A binder for hyaluronidase-3 faces a chemically mixed surface. Hydrophobic side chains lie among charged residues and backbone polar groups, and burying any polar group costs energy unless a new partner replaces the water it loses. The target here was isoform 3 from Boreoeutheria, possibly a single domain of it.

Target sequence: MLPPAHHQAFVRHRLEEAFRVALVGHRHPLPVLAYVRLTHRRSGRFLSQDDLVQSIGVSAALGAAGVVLWGDLSLSSSEEECWHLHDYLVDTLGPYVINVTRAAMACSHQRCHGHGRCARRDPGQMEAFLHLWPDGSLGDWKSFSCHCYWGWAGPTCQEPRPGPKEAV

Starting minibinder, 70 residues: MSRRARLRRALAYARELGERIRRADPDARFEVVPSFDSDDGGGIELIFPLADDPEPPLARRDGVVAVDLS

Structure prediction before any mutation:
């Protein structure tokens, strides 16, 4: 298992490269989906809470449009495996994904007027995840910038962009 | 177990998981789908949009950049 600082840097670097690719040949950046295996390759154990922060939480902070958590059919090959996966979804994965989704929505509304998603202003900054703190706050949401959805522009996504047929 | 039987089981499980999550949090936005792209001929994917991006379709692979963080 990589140390936390190395793991976060790895995730950040992979996502930064994906965002660069998303701009190539496109008038509007393509959405980035982050794929994360549900289990560690070597141990076969489910990702821990901290692993989820370093993958899902970091992905949200960098402006990913979504995450895909995946596993092969061995996760559902027996009734016991199905129960383990169910327990993990209910106890660990689900609560964290719900938290991140709520944080991303709140940041979008507060920072981007609901017309874009939050993303790090400086990809090299140390604060690297987006989730709600125990008190329900976003923490330092003002440090995020906006990645505007189609139809919006401006630093906070307040400026309507002309539709595809009107664009030249 | 045959490949077809494994696929049917994965589909049934994916639907059951999706229903359980929606009951626990009706506001949760996600998909649980079978996957046929793995080396062992199948699996499951849990797809979570993180924002209300109107660009279609987040769950479909065309028009997105996929990055493996594992």
């Amino acid at each position: 298992m990589l140390p936390p600082a190395h793991h976060q840097a790895f995730v950040r670097h992979r996502l930064e490269e994906a965002f660069r690719v998303a701009l190539v040949g496109h008038r509007h950046p393509l959405p980035v989906l982050a794929y994360v295996r549900l289990t560690h390759r070597r141990s076969g154990r489910f990702l821990s809470q901290d692993d989820l922060v370093q993958s899902i939480g970091v992905s949200a902070a960098l402006g990913a449009a979504g995450v895909v958590l995946w596993g092969d059919l061995s996760l559902s090959s027996s009734e016991e495996e199905c129960w383990h996966l169910h327990d993990y979804l209910v106890d660990t994965l689900g609560p964290y994904v719900i938290n991140v989704t709520r944080a991303a929505m709140a940041c979008s509304h507060q920072r981007c007027h609901g017309h874009g998603r939050c993303a790090r202003r400086d990809p090299g900054q140390m604060e690297a995840f987006l989730h709600l703190w125990p008190d329900g706050s976003l923490g330092d949401w003002k440090s995020f910038s906006c990645h505007c959805y189609w139809g919006w522009a401006g630093p906070t996504c307040q400026e309507p962009r002309p539709g595809p047929k009107e664009a030249v | 177990m045959s490949r077809r039987a494994r696929l049917r089981r994965a589909l049934a499980y994916a639907r059951e998981l999706g229903e359980r999550i929606r009951r626990a949090d009706p506001d949760a936005r996600f998909e649980v789908v079978p996957s046929f792209d793995s080396d062992d001929g199948g699996g499951i994917e849990l797809i979570f949009p993180l924002a209300d991006d109107p660009e279609p379709p987040l769950a479909r692979r065309d028009g997105v950049v996929a990055v493996d963080l594992s």

All structures and outcomes were computed rather than measured. In the starting model, the binder's first helix lay against a target helix, while its second and third strands paired with target strands. A script chose each round's mutations and applied them to the parent, the best binder so far.

## Round 1: R20K+I44R

Arg20, in the binder's first helix, hydrogen-bonded to target His86, while Ile44 in the second strand grazed target Leu69 to Gly71. The variant's predicted affinity sank below the parent's. Neither replacement made more than faint contact, so losing the His86 bond may have gone uncompensated.

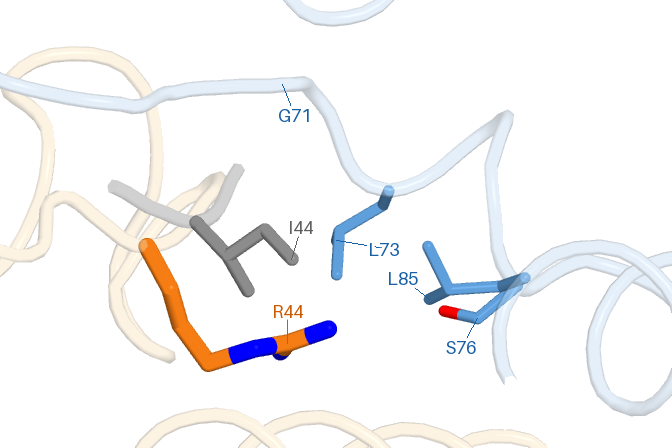
I44R, with the old side chain gray, the new one orange, and target Gly71, Leu73, Ser76 and Leu85 blue. Only one of the repeated predictions is pictured each time, with dashes for its possible hydrogen bonds; only those that persist from model to model count as bonds in the text.

## Round 2: F48L+L50A

Phe48, in the second strand, lay against target Val67, Leu69 and Val97, and Leu50 in the following loop against target Ala60, Ala65 and Gly66. With both side chains reduced, modelled binding got worse. No reliable placement of the binder emerged, suggesting that one or both had anchored it.

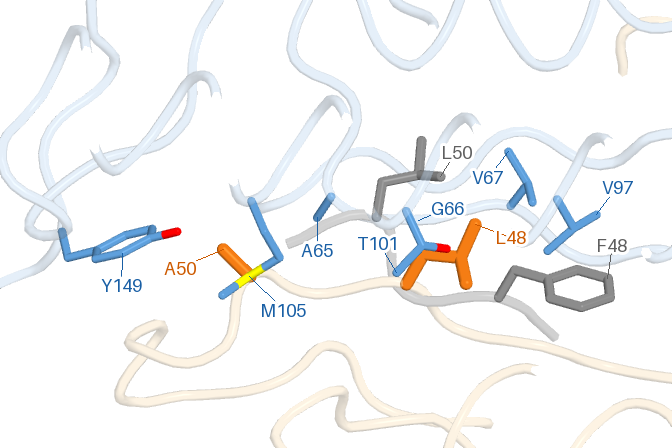
F48L+L50A beside target Ala65, Val67 and Val97.

## Round 3: I44N+V65W

Ile44 made only light contact, whereas Val65 in the third strand nestled among target Ala18, Val21, Ala22 and Leu30. The mutant was expected to bind less avidly than the parent. Asn44 stayed peripheral. Trp65 kept the strand pairing but lost target Ala22 and Leu30, perhaps because an indole fitted poorly in a space suited to valine.

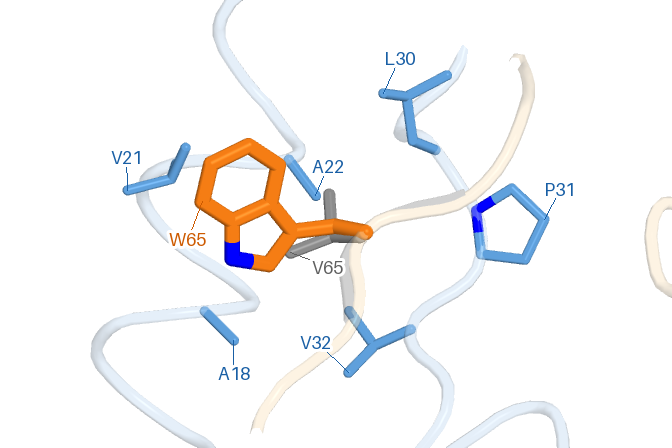
V65W beside target Ala18, Val21, Ala22 and Leu30.

## Round 4: F48Q+D53N

Phe48 covered a hydrophobic patch, and the binder's loop residue Asp53 formed a salt bridge with target Arg117. The prediction was a loss of affinity. Gln48 kept its backbone bond but packed only against target Val97, and neutral Asn53 gave up the salt bridge. Either loss could have been responsible.

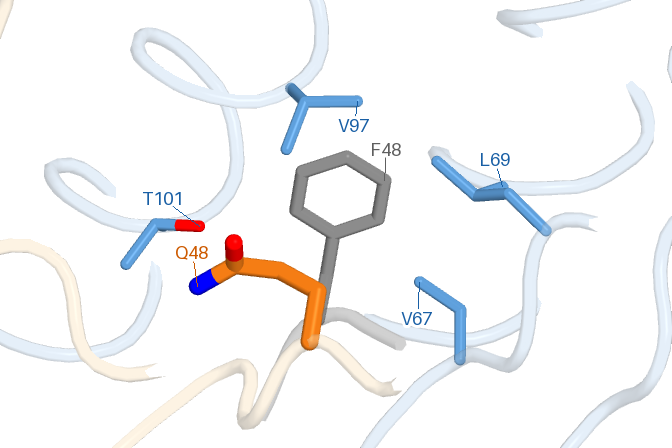
F48Q beside target Val67, Leu69, Val97 and Thr101.

## Round 5: R9L+Y13R+D52N+L69F

On the binder's helix, Arg9 and Tyr13 hydrogen-bonded to the target backbone at Ser76 and Cys82, respectively. Its loop residue Asp52 touched target Met105, and its tail residue Leu69 met target Val11, Leu15 and Ala34. Computed binding was judged worse than the parent's. Asn52 added hydrogen bonds and Phe69 spread further, but both helix positions lost their bonds, which may have outweighed those gains.

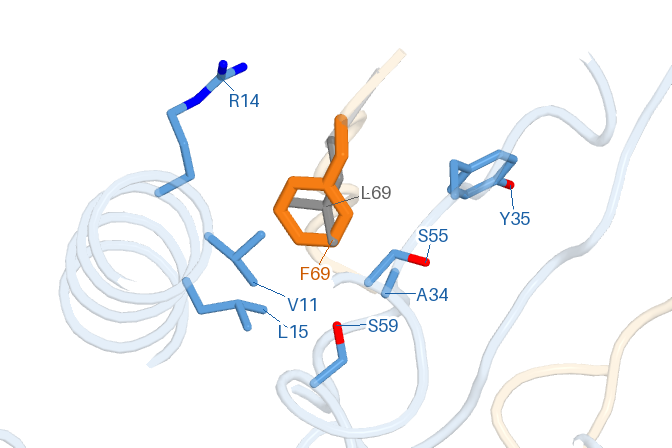
L69F beside target Val11, Arg14, Leu15 and Ala34.

## Round 6: R6Y+Y13H+L17G+L69F

Along the helix, Arg6 touched target Leu73, Tyr13 touched target Cys82 and Leu85, and Leu17 touched target Leu89. The binder's Leu69 was backbone-bonded to target Tyr35. The variant was predicted to keep roughly the parent's affinity, and the parent stayed. Gly17 made little contact and Phe69 lost the backbone bond. New packing may have compensated, including Tyr6 on target Ser76, His13 on target Trp83 and Phe69 on target Phe10.

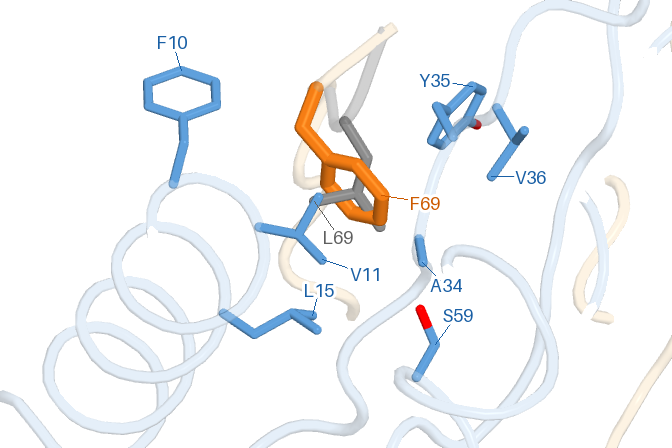
L69F beside target Phe10, Val11, Leu15 and Val36.

## Round 7: E45V+V67I

Glu45, in the second strand, rested on target Val68, and the binder's Val67 on target Arg14, Ala18 and Ala34. Predicted affinity fell below the parent's. Both replacements kept the same partners, so the contacts did not explain the decline.

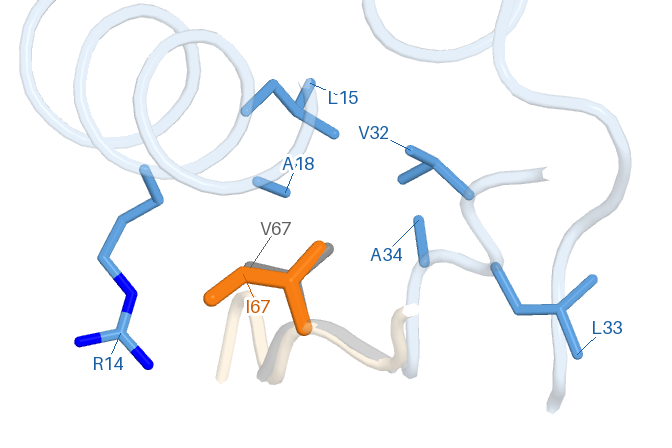
V67I beside target Arg14, Ala18 and Ala34.

## Round 8: Y13F+G42P+D52N+S70D

Tyr13 was bonded to target Cys82 and Asp52 lay on target Met105. Gly42, in a loop, and the terminal Ser70 only skimmed the surface. Here modelled binding got better, and the variant became the parent.

Phe13, lacking the hydroxyl, packed against target Leu75, Ser76 and Leu85. Pro42 gained packing and a backbone bond with target Leu73, plausibly by restraining a flexible loop. Asn52, whose amide can donate hydrogen bonds, engaged target Ser108, Gly114 and Tyr149. Asp70 remained marginal, but the binder's Asp40 exchanged an unfavorable approach to target Asp72 for a salt bridge with target Arg37. No single mutation could be credited.

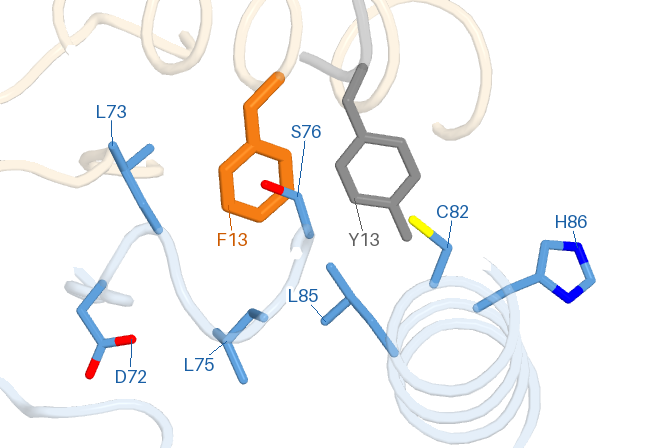
Y13F beside target Leu75, Ser76, Cys82 and Leu85.

## Round 9: D25N+L69P

Asp25, just beyond the helix, touched target Ile98. The binder's Leu69 sat among target Val11, Leu15, Ala34 and Val36, its backbone bonded to target Tyr35. The mutant was expected to bind more avidly, and both mutations were carried forward.

Asn25 met target Met105, while Pro69 abandoned the old patch and backbone bond for target His7, His40 and Leu47. Proline has no backbone amide hydrogen and restricts the chain's direction, so it may have steered the tail to a more favorable position.

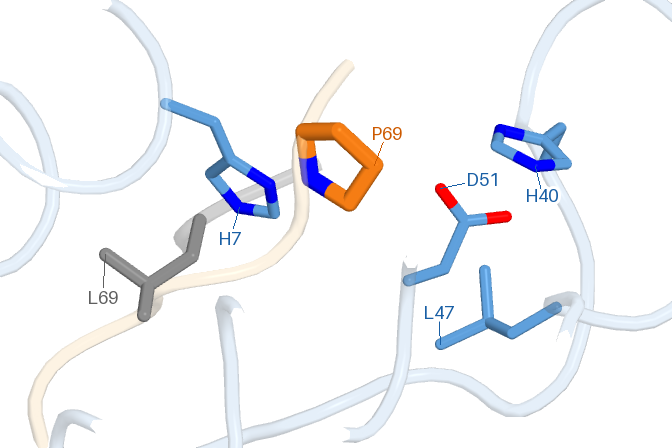
L69P beside target His7, His40 and Leu47, with the old binder laid onto the new pose.

## Round 10: R20M+I21F

In the new parent's helix, Arg20 lay on target Leu89 and Ile21 on target Val97. The calculation gave a loss of affinity. Both contacts survived and Phe21 added target Ile98, but the binder's Met1 left target Ser77 and Ser78, and its Phe13 left target Leu93. Extra bulk may have unseated the helix.

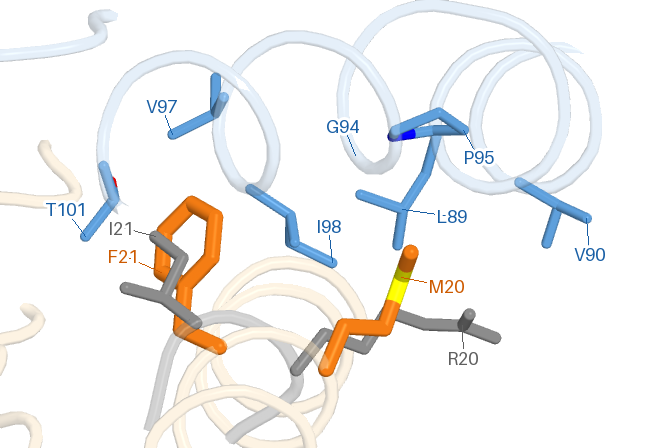
R20M+I21F beside target Leu89, Val97 and Ile98.

## Round 11: E16L+G63W

Glu16, in the helix, touched target Leu89, and Gly63, just before the third strand, was backbone-bonded to target Leu33. Computed binding was judged far worse. Trp63 kept that bond and reached target Val21, Ala22 and Leu30, but Leu16 lost its packing, and the same Met1 and Phe13 contacts disappeared. The new burial apparently could not repay the disturbance.

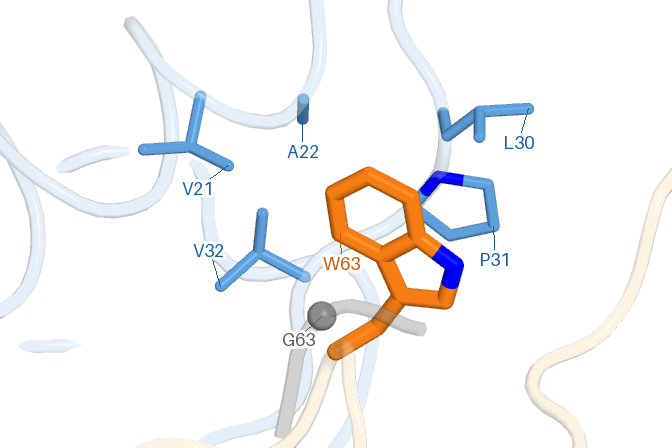
G63W beside target Val21, Ala22 and Leu30.

## Round 12: R3Q+R6K+A51L+D68T

Early in the helix, Arg3 brushed target Leu73 and Arg6 held target Ser76 and Ser77. In the loops, Ala51 touched target Ala104 and Asp68 touched target Arg37. The variant was predicted to lose much affinity. The binder shifted, leaving Gln3 and Thr68 largely disengaged, Lys6 on target Leu73, and Leu51 on target Met105 and Tyr149. Crowding at position 51 or a loosened helix tip could have contributed.

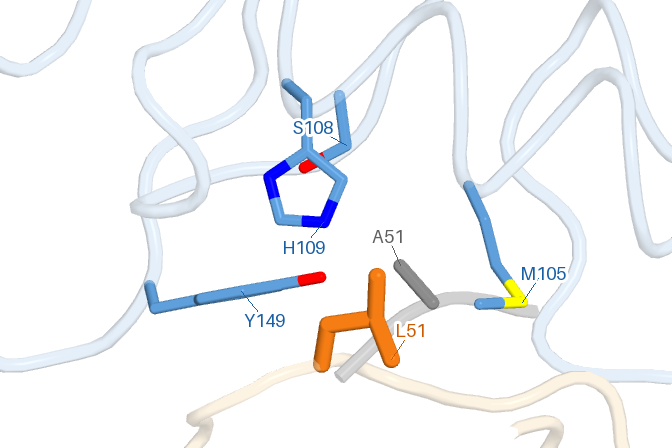
A51L beside target Met105 and Tyr149, with the old binder laid onto the new pose.

## Round 13: L17Y+G63D

Leu17 fitted against target Leu89 and Leu93, while Gly63 paired with target Leu33. Predicted affinity sank far below the parent's. Asp63 preserved the pairing, but both Tyr17 and Phe13 of the binder lost target Leu93. Tyrosine may have been too large between the helices, or position 63 may have needed glycine's flexibility.

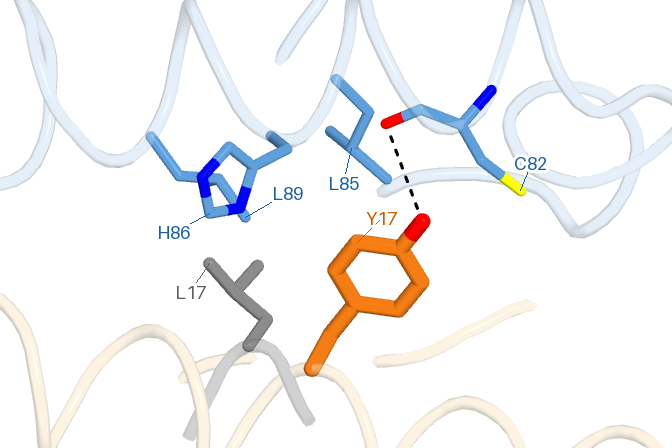
L17Y beside target Leu85, His86 and Leu89, with the old binder laid onto the new pose.

## Round 14: R20E+I21R

Arg20 and Ile21 covered target Leu89 and Val97. With this pair of mutations, modelled binding got much worse. Glu20 moved to target Ile98 and Arg21 to target Thr101, and the binder's Pro42 lost its packing on target Leu73. This largely nonpolar face probably suited the new charges poorly.

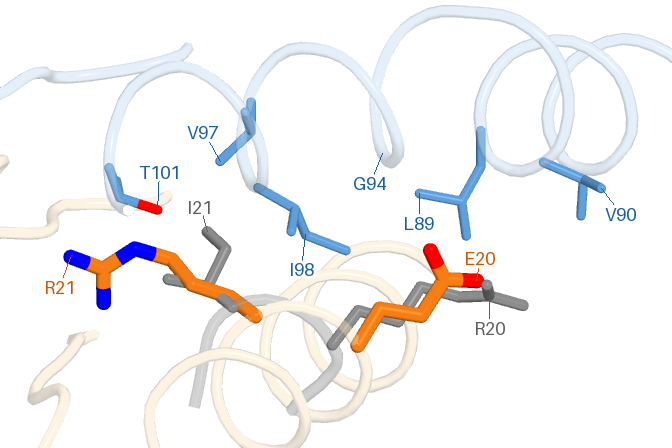
R20E+I21R beside target Leu89, Val97, Ile98 and Thr101.

## Round 15: M1L+F13Y+G41K+I44Q

Met1 touched target Ser77 and Ser78, and Phe13 lay among target Leu85, Leu89 and Leu93. Gly41 grazed target Trp70, and Ile44 was backbone-bonded to target Gly71. The mutant was expected to bind far less avidly, and its position on the target was too uncertain to assign contacts. A hydroxyl among leucines or a disturbed entry to the second strand were possible causes.

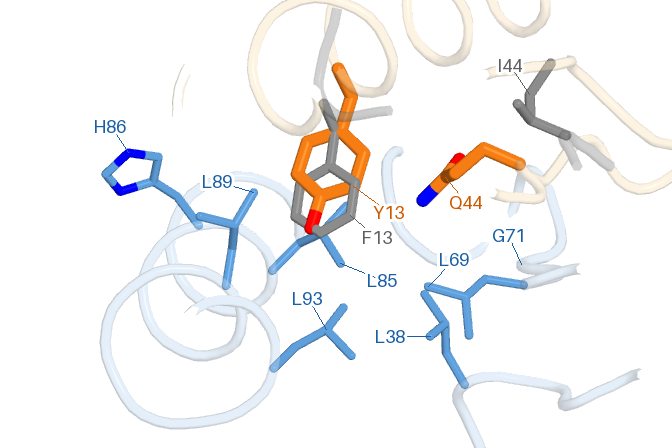
F13Y+I44Q beside target Gly71, Leu85, Leu89 and Leu93, with the variant laid onto the earlier design's pose.

## Round 16: P56V+P57D

In the loop after the second strand, Pro56 had no lasting partner and Pro57 touched target Leu33. The prediction was a gain in affinity, and the variant became the parent.

Val56 now packed against target Leu33 and Ala65, while Asp57 made no persistent contact. The binder's Glu55 gained hydrogen bonds to target His28 and Trp150, although its Asn52 lost those to target Ser108 and Gly114. Removing the adjacent prolines probably let the loop settle against the surface.

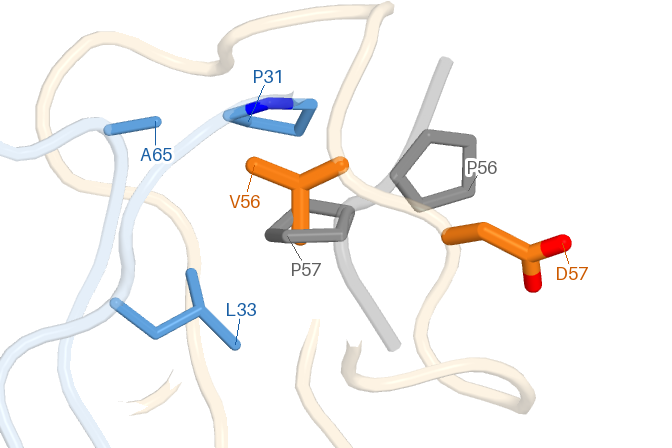
P56V+P57D beside target Pro31, Leu33 and Ala65.

## Round 17: S35Q+L50S+E55F+V56P

Ser35, in the first strand, skimmed target Trp70. Leu50 lay on target Ala60, Gly66 and Val67, and Glu55 and Val56 held their newly gained contacts. Computed binding was judged far worse. Gln35 and Pro56 lost touch, Ser50 moved to target Tyr149, and Phe55 kept only packing on target Trp150. The second strand slipped in register, its Leu46 pairing with target Val67, possibly because the leucine anchor at position 50 was gone.

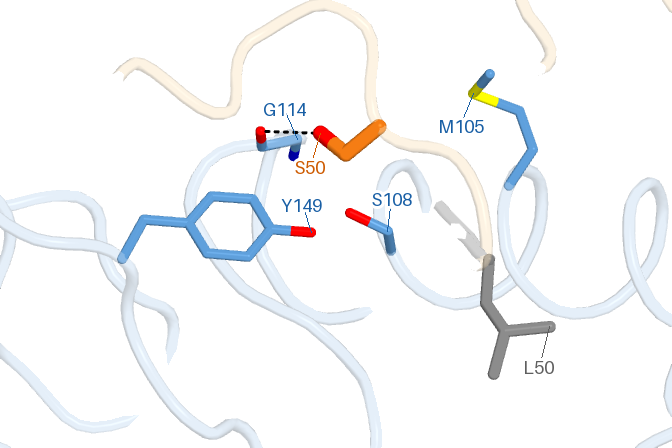
L50S beside target Met105, Ser108 and Tyr149, with the old binder laid onto the new pose.

## Round 18: F48I+P69F

Phe48 spanned target Val67, Leu69, Val97 and Thr101, while Pro69 rested on target His40 and Leu47. The variant was predicted to lose affinity. Ile48 no longer packed against target Val67 or Thr101, and Phe69 returned to the patch around target Val11 and Leu15. Reduced filling at position 48, the redirected tail, or both may have been responsible.

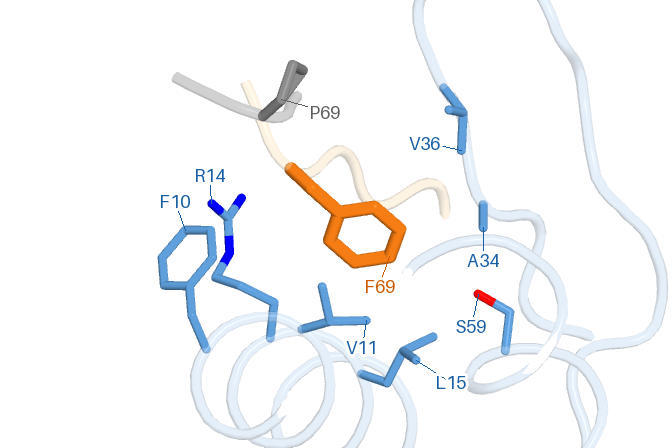
P69F beside target Val11, Arg14, Leu15 and Val36, with the old binder laid onto the new pose.

## What the predictions favored

The best design came from round 16, and its predicted binding was far better than at the start. It carried Y13F+D25N+G42P+D52N+P56V+P57D+L69P+S70D.

Final sequence: MSRRARLRRALAFARELGERIRRANPDARFEVVPSFDSDDGPGIELIFPLANDPEVDLARRDGVVAVDPD

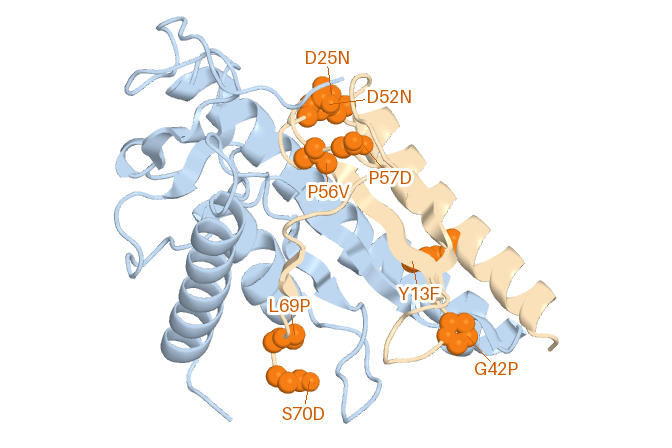
The whole final complex, with the target pale blue, the binder pale orange and the side chains that differ from the start as orange spheres.

Because mutations always came in groups, preferences at single positions remained inferences. The predictions favored a framework of backbone hydrogen bonds, joining binder positions 42 to 50 with target Ala65 to Leu73, and binder positions 63 to 67 with target Leu33 and Tyr35. On that framework they favored closely fitted hydrophobic side chains in the binder: aromatic Phe48, aliphatic Leu50, and compact Val56 and Val65. On its helix, Phe13, Leu17 and Ile21 covered the target's Leu85, Leu89, Leu93 and Val97.

Around this core, the favored binder set Asp40 and Asp68 against target Arg41, Asp53 against target Arg117, and Glu55 against target His28. Proline accompanied predicted gains at binder positions 42 and 69, as did its removal from 56 and 57.

The predictions disfavored variants with smaller side chains at binder positions 48 or 50, polar ones at 44, added bulk at 17, 21, 51, 63 or 65, or a replacement for Arg20. New local contacts generally brought no predicted benefit when the helix lost its hold elsewhere.